# Editing an antibody Fv against a Chloroflexota protein

The target is a dinitrogenase iron-molybdenum cofactor biosynthesis domain-containing protein from Chloroflexota.

Target sequence: MATLKIAVATADGERLTAHFGETPWYEVFTIEDGKIVARERRAKPYHDDHDHEPGAHAGEHRHGGGGRNFFEPIQDCQILIAGGMGERAYEWAKSLGLEVYLTKGKVEEVVQAYLDGTLQHDPRRVHRSHH

Starting Fv: VH: EVQLVESGGGLIQPGGSLRLSCVVSGFNIDLSKMSWIRQAPGKGLEWVSVILLVGRALYADSVKGRFTISRDSSQNTLYLQMNSLRAEDTAVYYCARSLPINDAWGQGTLVTVSS VL: DIQMTQSPSPLSASVGDRVTITCQASQDIYKHLNWYQQKPGKAPKLLIHDAKRLQAGVPSRFSGSGSGTDFTFTISSLQPEDIATYYCQQDLLNPLTFGGGTKVEIK

In silico complex, binder last:
């Protein structure tokens, strides 16, 4: 059977945080047969909101070369859960084939809600021009 | 190359059963949401069912309790078991990899339910 | 259930015309709106997702816009190969629902 991996963006490993671009960690859950079989922390690229201004210095992506690849550490994951996300990052994640859920709460509770099929995506947590 | 090939359609009497198959190549069926979508002759598209990555299935109210979506990981194949068929189930049935970006559809298989 | 209403249906236009199709949702679906093209005798093909995002390989004459309940699909200059039926579809809530379709014909 295929192994699924769920990435959860979090600052503390306990609760979802509102600003994906500023969140320094993923908690990655490995799922086999609908059950959590492993959990690991991975470093995530991040920035403050001023690093991403459009125009003149927008290309000053402080966490590497010409831009941040927020999703490089989770290329093996199928699902991304976060507390909130800018529209560009959200569309980028979806373009990479990630199933994205934006919500609030505790990391373990949202992962279990996904496994139970009850996790709901909150489209209000996609932020235009905000971080 | 991504391909989806449906089969198993045909003519059946009301109350009968059919099982549709969708053989997939070019991706692992367990790593995508997979859907059945149908189109009655001369009509629009109607979502029928989806199987989520964790294996949970969801159904349109019109087929709930009569249809069962499933997948076989070893055969990379999606199924739709259709029981208690009704005339209004007559349609071309498509399997599809559900959104996001790499949406792909099979060619469809015709199911005709008539006495 | 979220009802999706398309207009016009059908639509006749000349080669080179700007074609506009609208789709209205019965409730706020944010940007969870997709557009499909179905040519006669073929399976549907996804053109646009998230209201405005073109799939890879889709010609730039196709575009989408809108959010909330009102959405627009545009072909900037109709080509003969664009004869098809176009469907909108919401993917916010199950059951996933499609508009009734707009058949585009060359007059």
């Amino acid at each position: 059977m295929a192994t699924l991996k769920i990435a959860v963006a979090t600052a503390d490993g306990e609760r979802l945080t509102a600003h994906f671009g500023e969140t320094p960690w993923y908690e990655v859950f490995t799922i086999e047969d609908g059950k959590i079989v492993a959990r690991e922390r991975r470093a995530k690229p991040y920035h403050d909101d001023h690093d991403h201004e459009p125009g003149a210095h927008a290309g000053e992506h402080r966490h590497g070369g010409g831009g941040r690849n927020f999703f490089e550490p989770i290329q093996d994951c199928q699902i991304l859960i976060a507390g909130g996300m800018g529209e560009r990052a959200y569309e980028w994640a979806k373009s990479l084939g990630l199933e994205v859920y934006l919500t609030k709460g505790k990391v373990e509770e949202v992962v279990q809600a996904y496994l139970d099929g009850t996790l709901q995506h909150d489209p209000r947590r996609v932020h235009r021009s905000h971080h | 190359e991504v391909q989806l090939v449906e089969s198993g359609g045909g003519l059946i009497q009301p109350g009968g059963s059919l099982r549709l198959s969708c053989v997939v190549s070019g991706f692992n069926i367990d790593l995508s949401k997979m859907s059945w979508i149908r189109q009655a002759p001369g009509k629009g598209l109607e979502w029928v069912s989806v199987i989520l990555l964790v294996g949970r299935a969801l159904y349109a109210d019109s087929v709930k309790g009569r249809f069962t979506i499933s997948r076989d990981s070893s055969q990379n194949t999606l199924y739709l078991q259709m029981n208690s068929l009704r005339a209004e189930d007559t349609a071309v049935y498509y399997c599809a990899r559900s959104l996001p970006i790499n949406d792909a559809w099979g060619q469809g298989t015709l199911v005709t339910v008539s006495s | 259930d979220i009802q999706m209403t398309q207009s016009p249906s059908p639509l006749s236009a000349s080669v080179g015309d700007r074609v506009t199709i609208t789709c209205q949702a019965s409730q706020d679906i944010y940007k969870h709106l997709n557009w499909y093209q179905q040519k006669p005798g073929k399976a549907p093909k996804l053109l646009i997702h998230d209201a405005k995002r073109l799939q890879a390989g889709v010609p730039s004459r196709f575009s989408g816009s809108g959010s909330g309940t009102d959405f627009t699909f545009t072909i900037s200059s109709l080509q003969p190969e664009d004869i098809a039926t176009y469907y909108c579809q919401q993917d916010l809530l199950n059951p996933l629902t499609f508009g009734g379709g707009t058949k585009v014909e060359i007059k």

In the starting complex, the heavy-chain loops cover a largely nonpolar patch around target Ala2, Leu4, Gln78, Tyr114 and Leu115, and CDR-H3 reaches target Lys94, Ser95 and Gly97. The light-chain loops form salt bridges with a target helix bearing Glu87, Glu91 and Lys94, and lie against a target loop at Pro123 and Arg124.

Residues are numbered sequentially along each chain. Each round edits the parent, meaning the best design so far. All structures and binding effects are computed predictions, not measurements.

## The heavy-chain patch and the light-chain flank

Round 1 changes heavy-chain Leu53 to Phe and heavy-chain Ile101 to Trp. The leucine rests on target Leu4, Gln78 and Ile79, and the isoleucine on target Ser95.

The modelled interface deteriorates sharply, and the Fv can no longer be placed reliably. The bulky rings may crowd the surface, although neither edit can be blamed alone. The parent is kept.

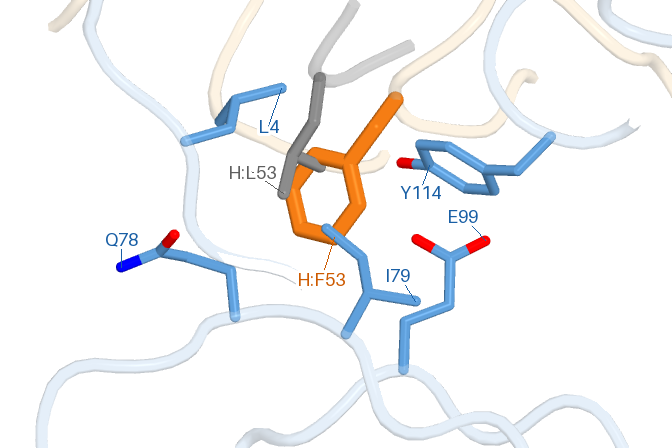
Heavy-chain Leu53 to Phe near target Leu4, Gln78 and Ile79, with the old side chain gray, the new one orange and target residues blue. The close-ups each come from a single predicted structure, whose polar contacts are dashed; the text goes by what most predictions agree on, which may be fewer bonds.

Round 2 combines heavy-chain Ile101 to Leu, light-chain Tyr30 to Val and light-chain Arg53 to Asn. The isoleucine meets target Ser95, the tyrosine covers target Pro123 and Arg124, and the arginine forms a salt bridge with target Glu91.

The set is predicted to be strongly deleterious and is discarded. No dependable binding geometry emerges. Losing the broad tyrosine ring is one plausible cause, but the edits cannot be separated.

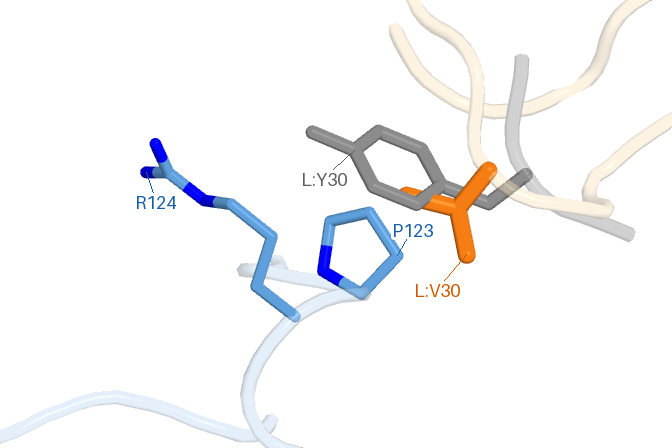
Light-chain Tyr30 to Val beside target Pro123 and Arg124.

Round 3 changes heavy-chain Pro100 to Lys and light-chain Tyr30 to Phe. The proline lies against target Lys94 and Gly97, and the tyrosine against target Pro123 and Arg124.

A large deterioration of the modelled interface follows, leaving the Fv's position uncertain, and the parent stands. The new lysine may be repelled by target Lys94, or the tyrosine hydroxyl may matter.

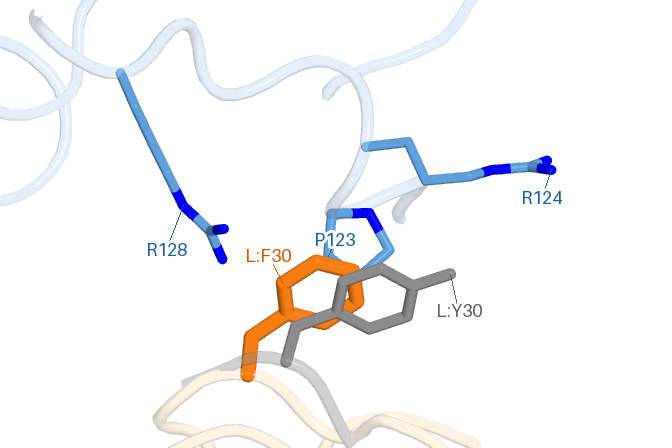
Light-chain Tyr30 to Phe with target Pro123, Arg124 and Arg128.

Round 4 makes a single edit in CDR-H2, heavy-chain Val54 to Phe. The valine sits against Tyr114 and Leu115 on a target helix.

The edit is predicted to be severely deleterious and is dropped. The complex is too uncertain for its contacts to be read. Since both side chains are hydrophobic, the likely difficulty is shape: a phenyl ring needs room that a valine does not.

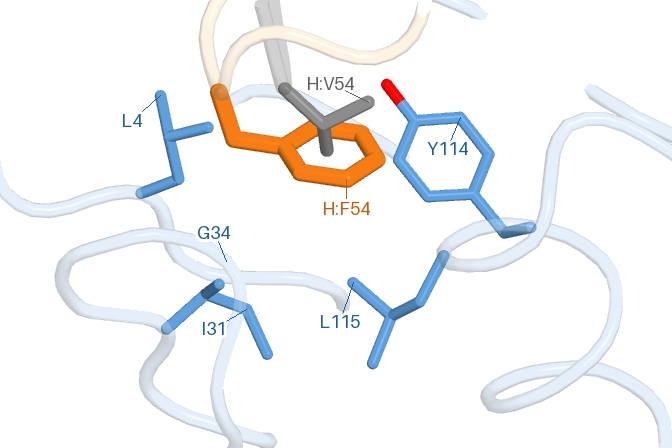
Heavy-chain Val54 to Phe among target Leu4, Ile31, Tyr114 and Leu115.

## The rim of the heavy-chain footprint

Round 5 changes heavy-chain Arg56 to Ile and heavy-chain Ile101 to Val. The arginine lies along target Asp116 and hydrogen-bonds to its backbone, while the isoleucine touches target Ser95.

The modelled interface improves greatly, and both edits pass into the parent. Heavy-chain Ile56 only grazes target Leu115, Asp116 and Gly117, and heavy-chain Val101 has no consistent partner, but heavy-chain Leu99 now reaches target Gly97. Shorter side chains may let the loops settle more comfortably, though the contacts alone do not explain so large a gain.

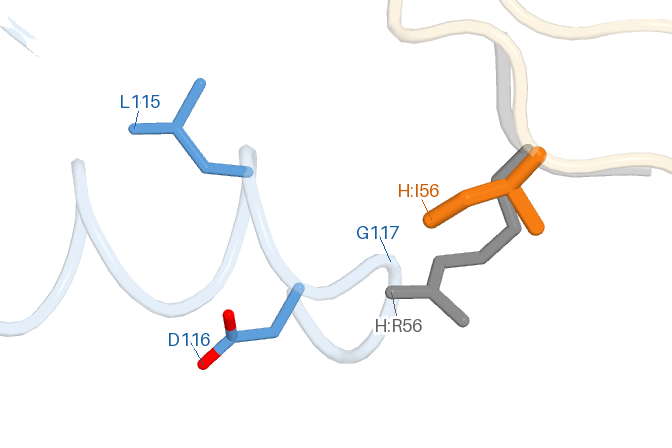
Heavy-chain Arg56 to Ile beside target Leu115, Asp116 and Gly117.

Round 6 changes heavy-chain Asp30 to Ser in CDR-H1. In this parent, the aspartate touches target Ala2 and hydrogen-bonds to its backbone.

This edit is predicted to be deleterious, so the aspartate stays. Serine makes only glancing contact with target Ala2 and Leu4, and is probably too short to preserve the hydrogen bond.

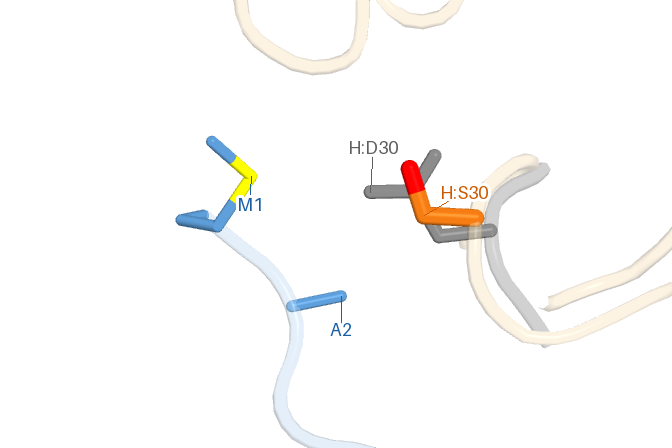
Heavy-chain Asp30 to Ser near target Met1 and Ala2.

Round 7 pairs heavy-chain Asn28 to Lys with heavy-chain Leu53 to Val. The asparagine brushes target Ala2, and the leucine contacts target Leu4, Gln78 and Ile79.

The modelled interface deteriorates greatly, with no trustworthy placement of the Fv, and neither edit is kept. Valine branches close to the backbone and may fit this loop poorly, or lysine may be unwelcome near the target's amino terminus.

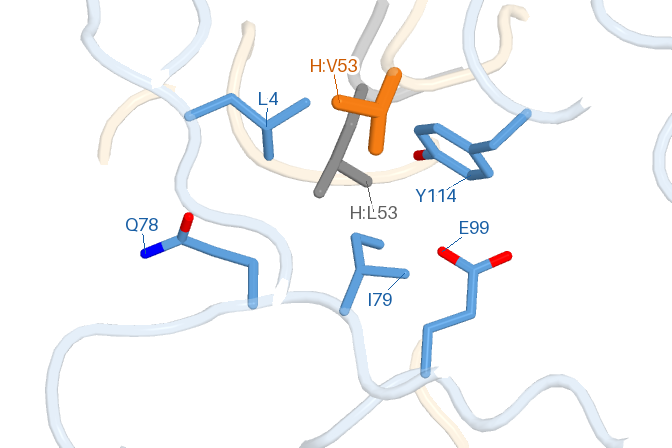
Heavy-chain Leu53 to Val with target Leu4, Gln78 and Ile79.

## CDR-H3 and the charged target helix

Round 8 combines heavy-chain Asp30 to Asn, heavy-chain Pro100 to Val and light-chain His32 to Arg. The aspartate bonds to the backbone of target Ala2, and the proline meets target Lys94. The histidine lightly touches target Tyr90, Lys94, His121 and Pro123.

Together the edits are predicted to be highly deleterious, and the parent is retained. The model offers no reliable arrangement of the partners. Repulsion between the new arginine and target Lys94 is a reasonable guess, but either heavy-chain edit could contribute.

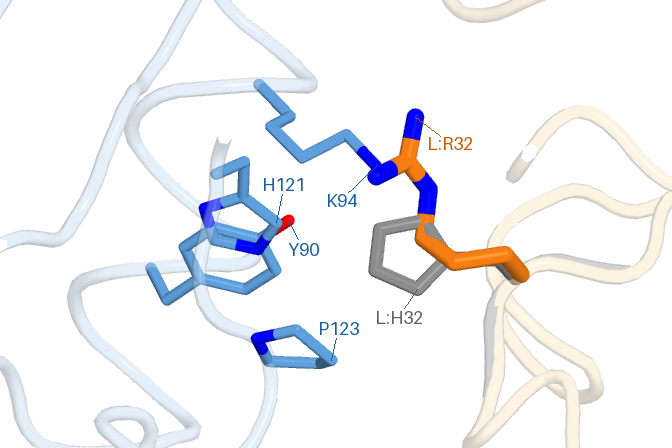
Light-chain His32 to Arg, laid onto the parent's pose, with target Tyr90, Lys94, His121 and Pro123.

Round 9 changes heavy-chain Leu99 to Ile, where the leucine rests on target Gly97.

The edit is predicted to be neutral and is not adopted. Isoleucine makes the same contact, which suggests that the exposed backbone at this glycine accepts either isomer.

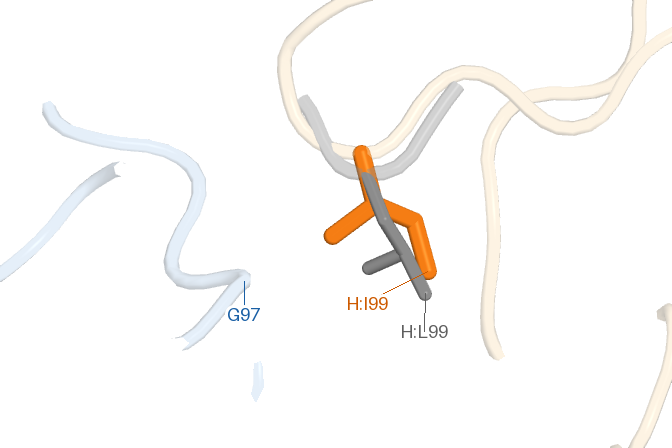
Heavy-chain Leu99 to Ile beside target Gly97.

Round 10 changes heavy-chain Leu52 to Thr, heavy-chain Asp103 to Asn and light-chain Arg53 to Leu. Neither heavy-chain residue touches the target consistently, whereas the arginine lies against target Glu91 and pairs with its charge.

The modelled interface improves, and this variant becomes the parent. Light-chain Leu53 still contacts target Glu91, without the salt bridge, and the new heavy-chain residues remain without regular partners.

Elsewhere, heavy-chain Leu31 gains target Leu4, heavy-chain Val101 gains target Ser95, and heavy-chain Leu99 shifts from target Gly97 to Glu99. Heavy-chain Asp30 loses its hydrogen bond, and heavy-chain Leu53 leaves target Ile79. The benefit may come from this broad resettling, which cannot be assigned to one edit.

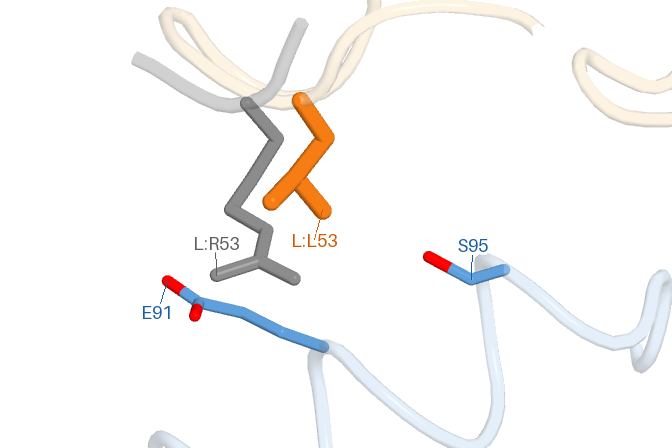
Light-chain Arg53 to Leu near target Glu91 and Ser95.

Round 11 changes light-chain His32 to Glu. The histidine now skims target Tyr90, His121 and Pro123.

The modelled interface neither improves nor deteriorates appreciably, so the parent stands. Glutamate hydrogen-bonds to target Tyr90 and forms a salt bridge with target Lys94. Light-chain Tyr30 gains a hydrogen bond to target Glu87 and contact with target Tyr90 and Val126, but leaves target Arg124. Heavy-chain Leu99 and light-chain Leu53 lose target Glu99 and Glu91, respectively. These losses, with the cost of stripping water from a carboxylate, may cancel the gains.

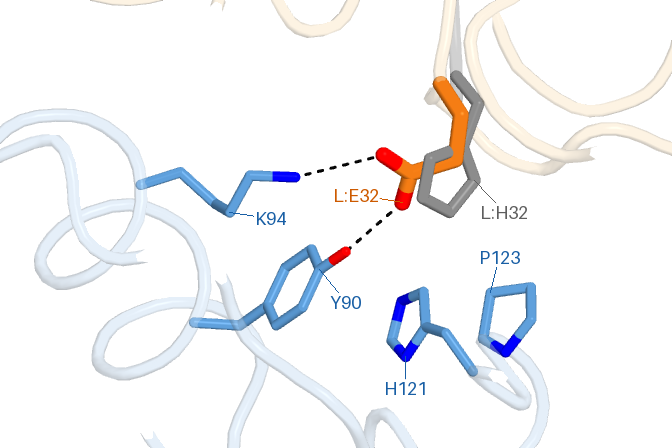
Light-chain His32 to Glu among target Tyr90, Lys94, His121 and Pro123.

## The surface from target Leu4 to Lys94

Round 12 changes heavy-chain Leu53 to Pro. In this parent, the leucine touches target Leu4 and Gln78.

Proline is predicted to be beneficial and is carried forward. It keeps only target Leu4, but heavy-chain Asn28, Lys33 and Ile56 now rest on target Ala2, Glu99 and Gly117, respectively. Its ring restricts the backbone and may hold CDR-H2 in a shape that seats these neighbours better, a constraint that neither Phe nor Val supplies.

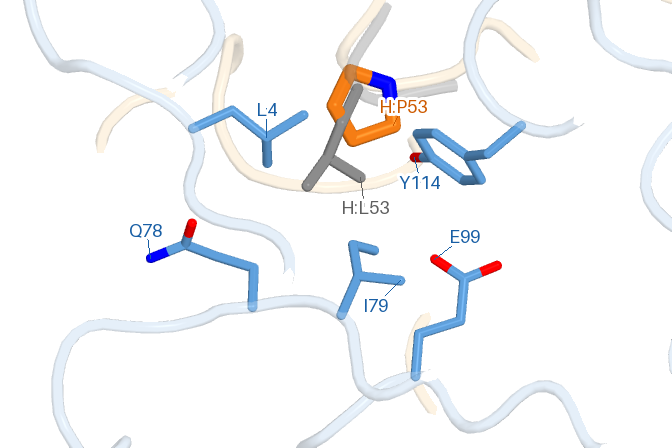
Heavy-chain Leu53 to Pro with target Leu4, Gln78 and Glu99.

Round 13 joins heavy-chain Pro100 to Thr with light-chain His32 to Glu. The proline by now has no persistent target contact, and the histidine only grazes target Tyr90, His121 and Pro123.

The pair is predicted to be neutral and is set aside. Threonine finds no lasting partner, while glutamate again bonds with target Tyr90 and Lys94. Light-chain His49 and Asp50 gain contact with target Ser95 and Lys94, respectively, and heavy-chain Leu99 loses target Glu99. Once more, the added polar bonds may merely repay their cost.

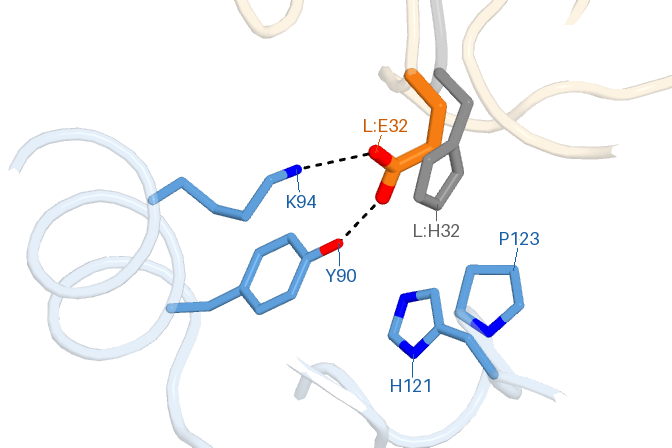
Light-chain His32 to Glu beside target Tyr90 and Lys94.

Round 14 makes three heavy-chain edits: Asp30 to Ser, Leu99 to Asn and Asn102 to Arg. The leucine contacts target Glu99, while the aspartate and asparagine just brush target Met1 and Gly97, respectively.

The modelled interface holds about level, and the parent is kept. Heavy-chain Asn99 lies against target Gly97 and hydrogen-bonds to its backbone, heavy-chain Arg102 skims target Leu96 and Gly97, and the serine has no stable contact. Target Glu91 gains a salt bridge with light-chain Lys31 but lies near the like charge of light-chain Asp50, and heavy-chain Leu31 loses target Gln78. Serine may cost less than in round 6 because the aspartate's hydrogen bond is already gone.

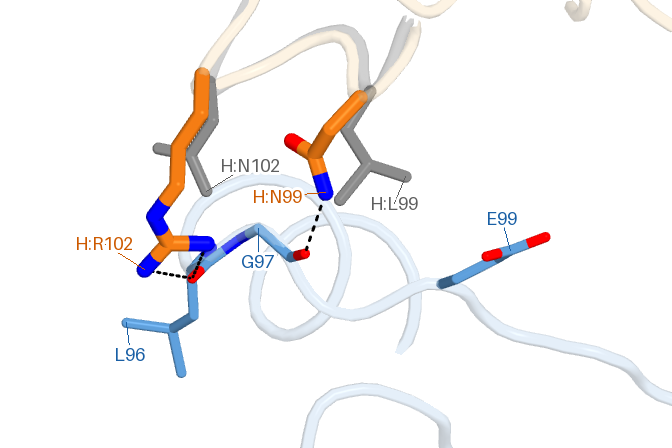
Heavy-chain Leu99 to Asn and Asn102 to Arg near target Leu96, Gly97 and Glu99.

## The whole interface

The best design is that of round 12, whose modelled interface is greatly improved over the start and is predicted with confidence. It carries heavy-chain Leu52 to Thr, Leu53 to Pro, Arg56 to Ile, Ile101 to Val and Asp103 to Asn, together with light-chain Arg53 to Leu.

Final Fv: VH: EVQLVESGGGLIQPGGSLRLSCVVSGFNIDLSKMSWIRQAPGKGLEWVSVITPVGIALYADSVKGRFTISRDSSQNTLYLQMNSLRAEDTAVYYCARSLPVNNAWGQGTLVTVSS VL: DIQMTQSPSPLSASVGDRVTITCQASQDIYKHLNWYQQKPGKAPKLLIHDAKLLQAGVPSRFSGSGSGTDFTFTISSLQPEDIATYYCQQDLLNPLTFGGGTKVEIK

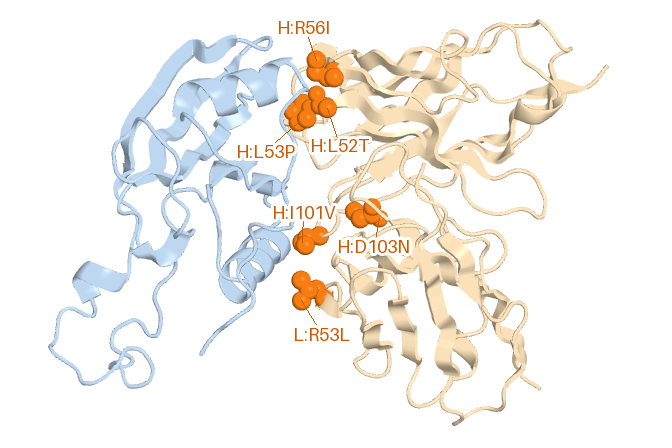
The final complex, with the target pale blue, the Fv pale orange and side chains that differ from the start as orange spheres.

The predictions favor nonpolar, nonaromatic side chains on the heavy-chain side: Leu31 and Pro53 against target Leu4, Val54 against target Tyr114 and Leu115, Ile56 beside target Asp116 and Gly117, and Val101 over target Ser95 and Gly97. Heavy-chain position 99 appears more tolerant.

Charged target residues are met by opposite charges. Heavy-chain Lys33 pairs with target Glu99, and light-chain Lys31, Asp50 and Lys52 pair with target Glu87, Lys94 and Glu91, respectively, although light-chain Lys31 also lies near target Arg128. Light-chain Tyr30 and Leu92 cover target Pro123. Extra polar bonds from light-chain position 32 bring no net predicted gain.

The clearest thing to avoid is a bulky ring at heavy-chain position 54. Less certainly, because the edits come in combination, the predictions also disfavor aromatics at heavy-chain positions 53 and 101, replacement of light-chain Tyr30, and new positive charge near target Lys94.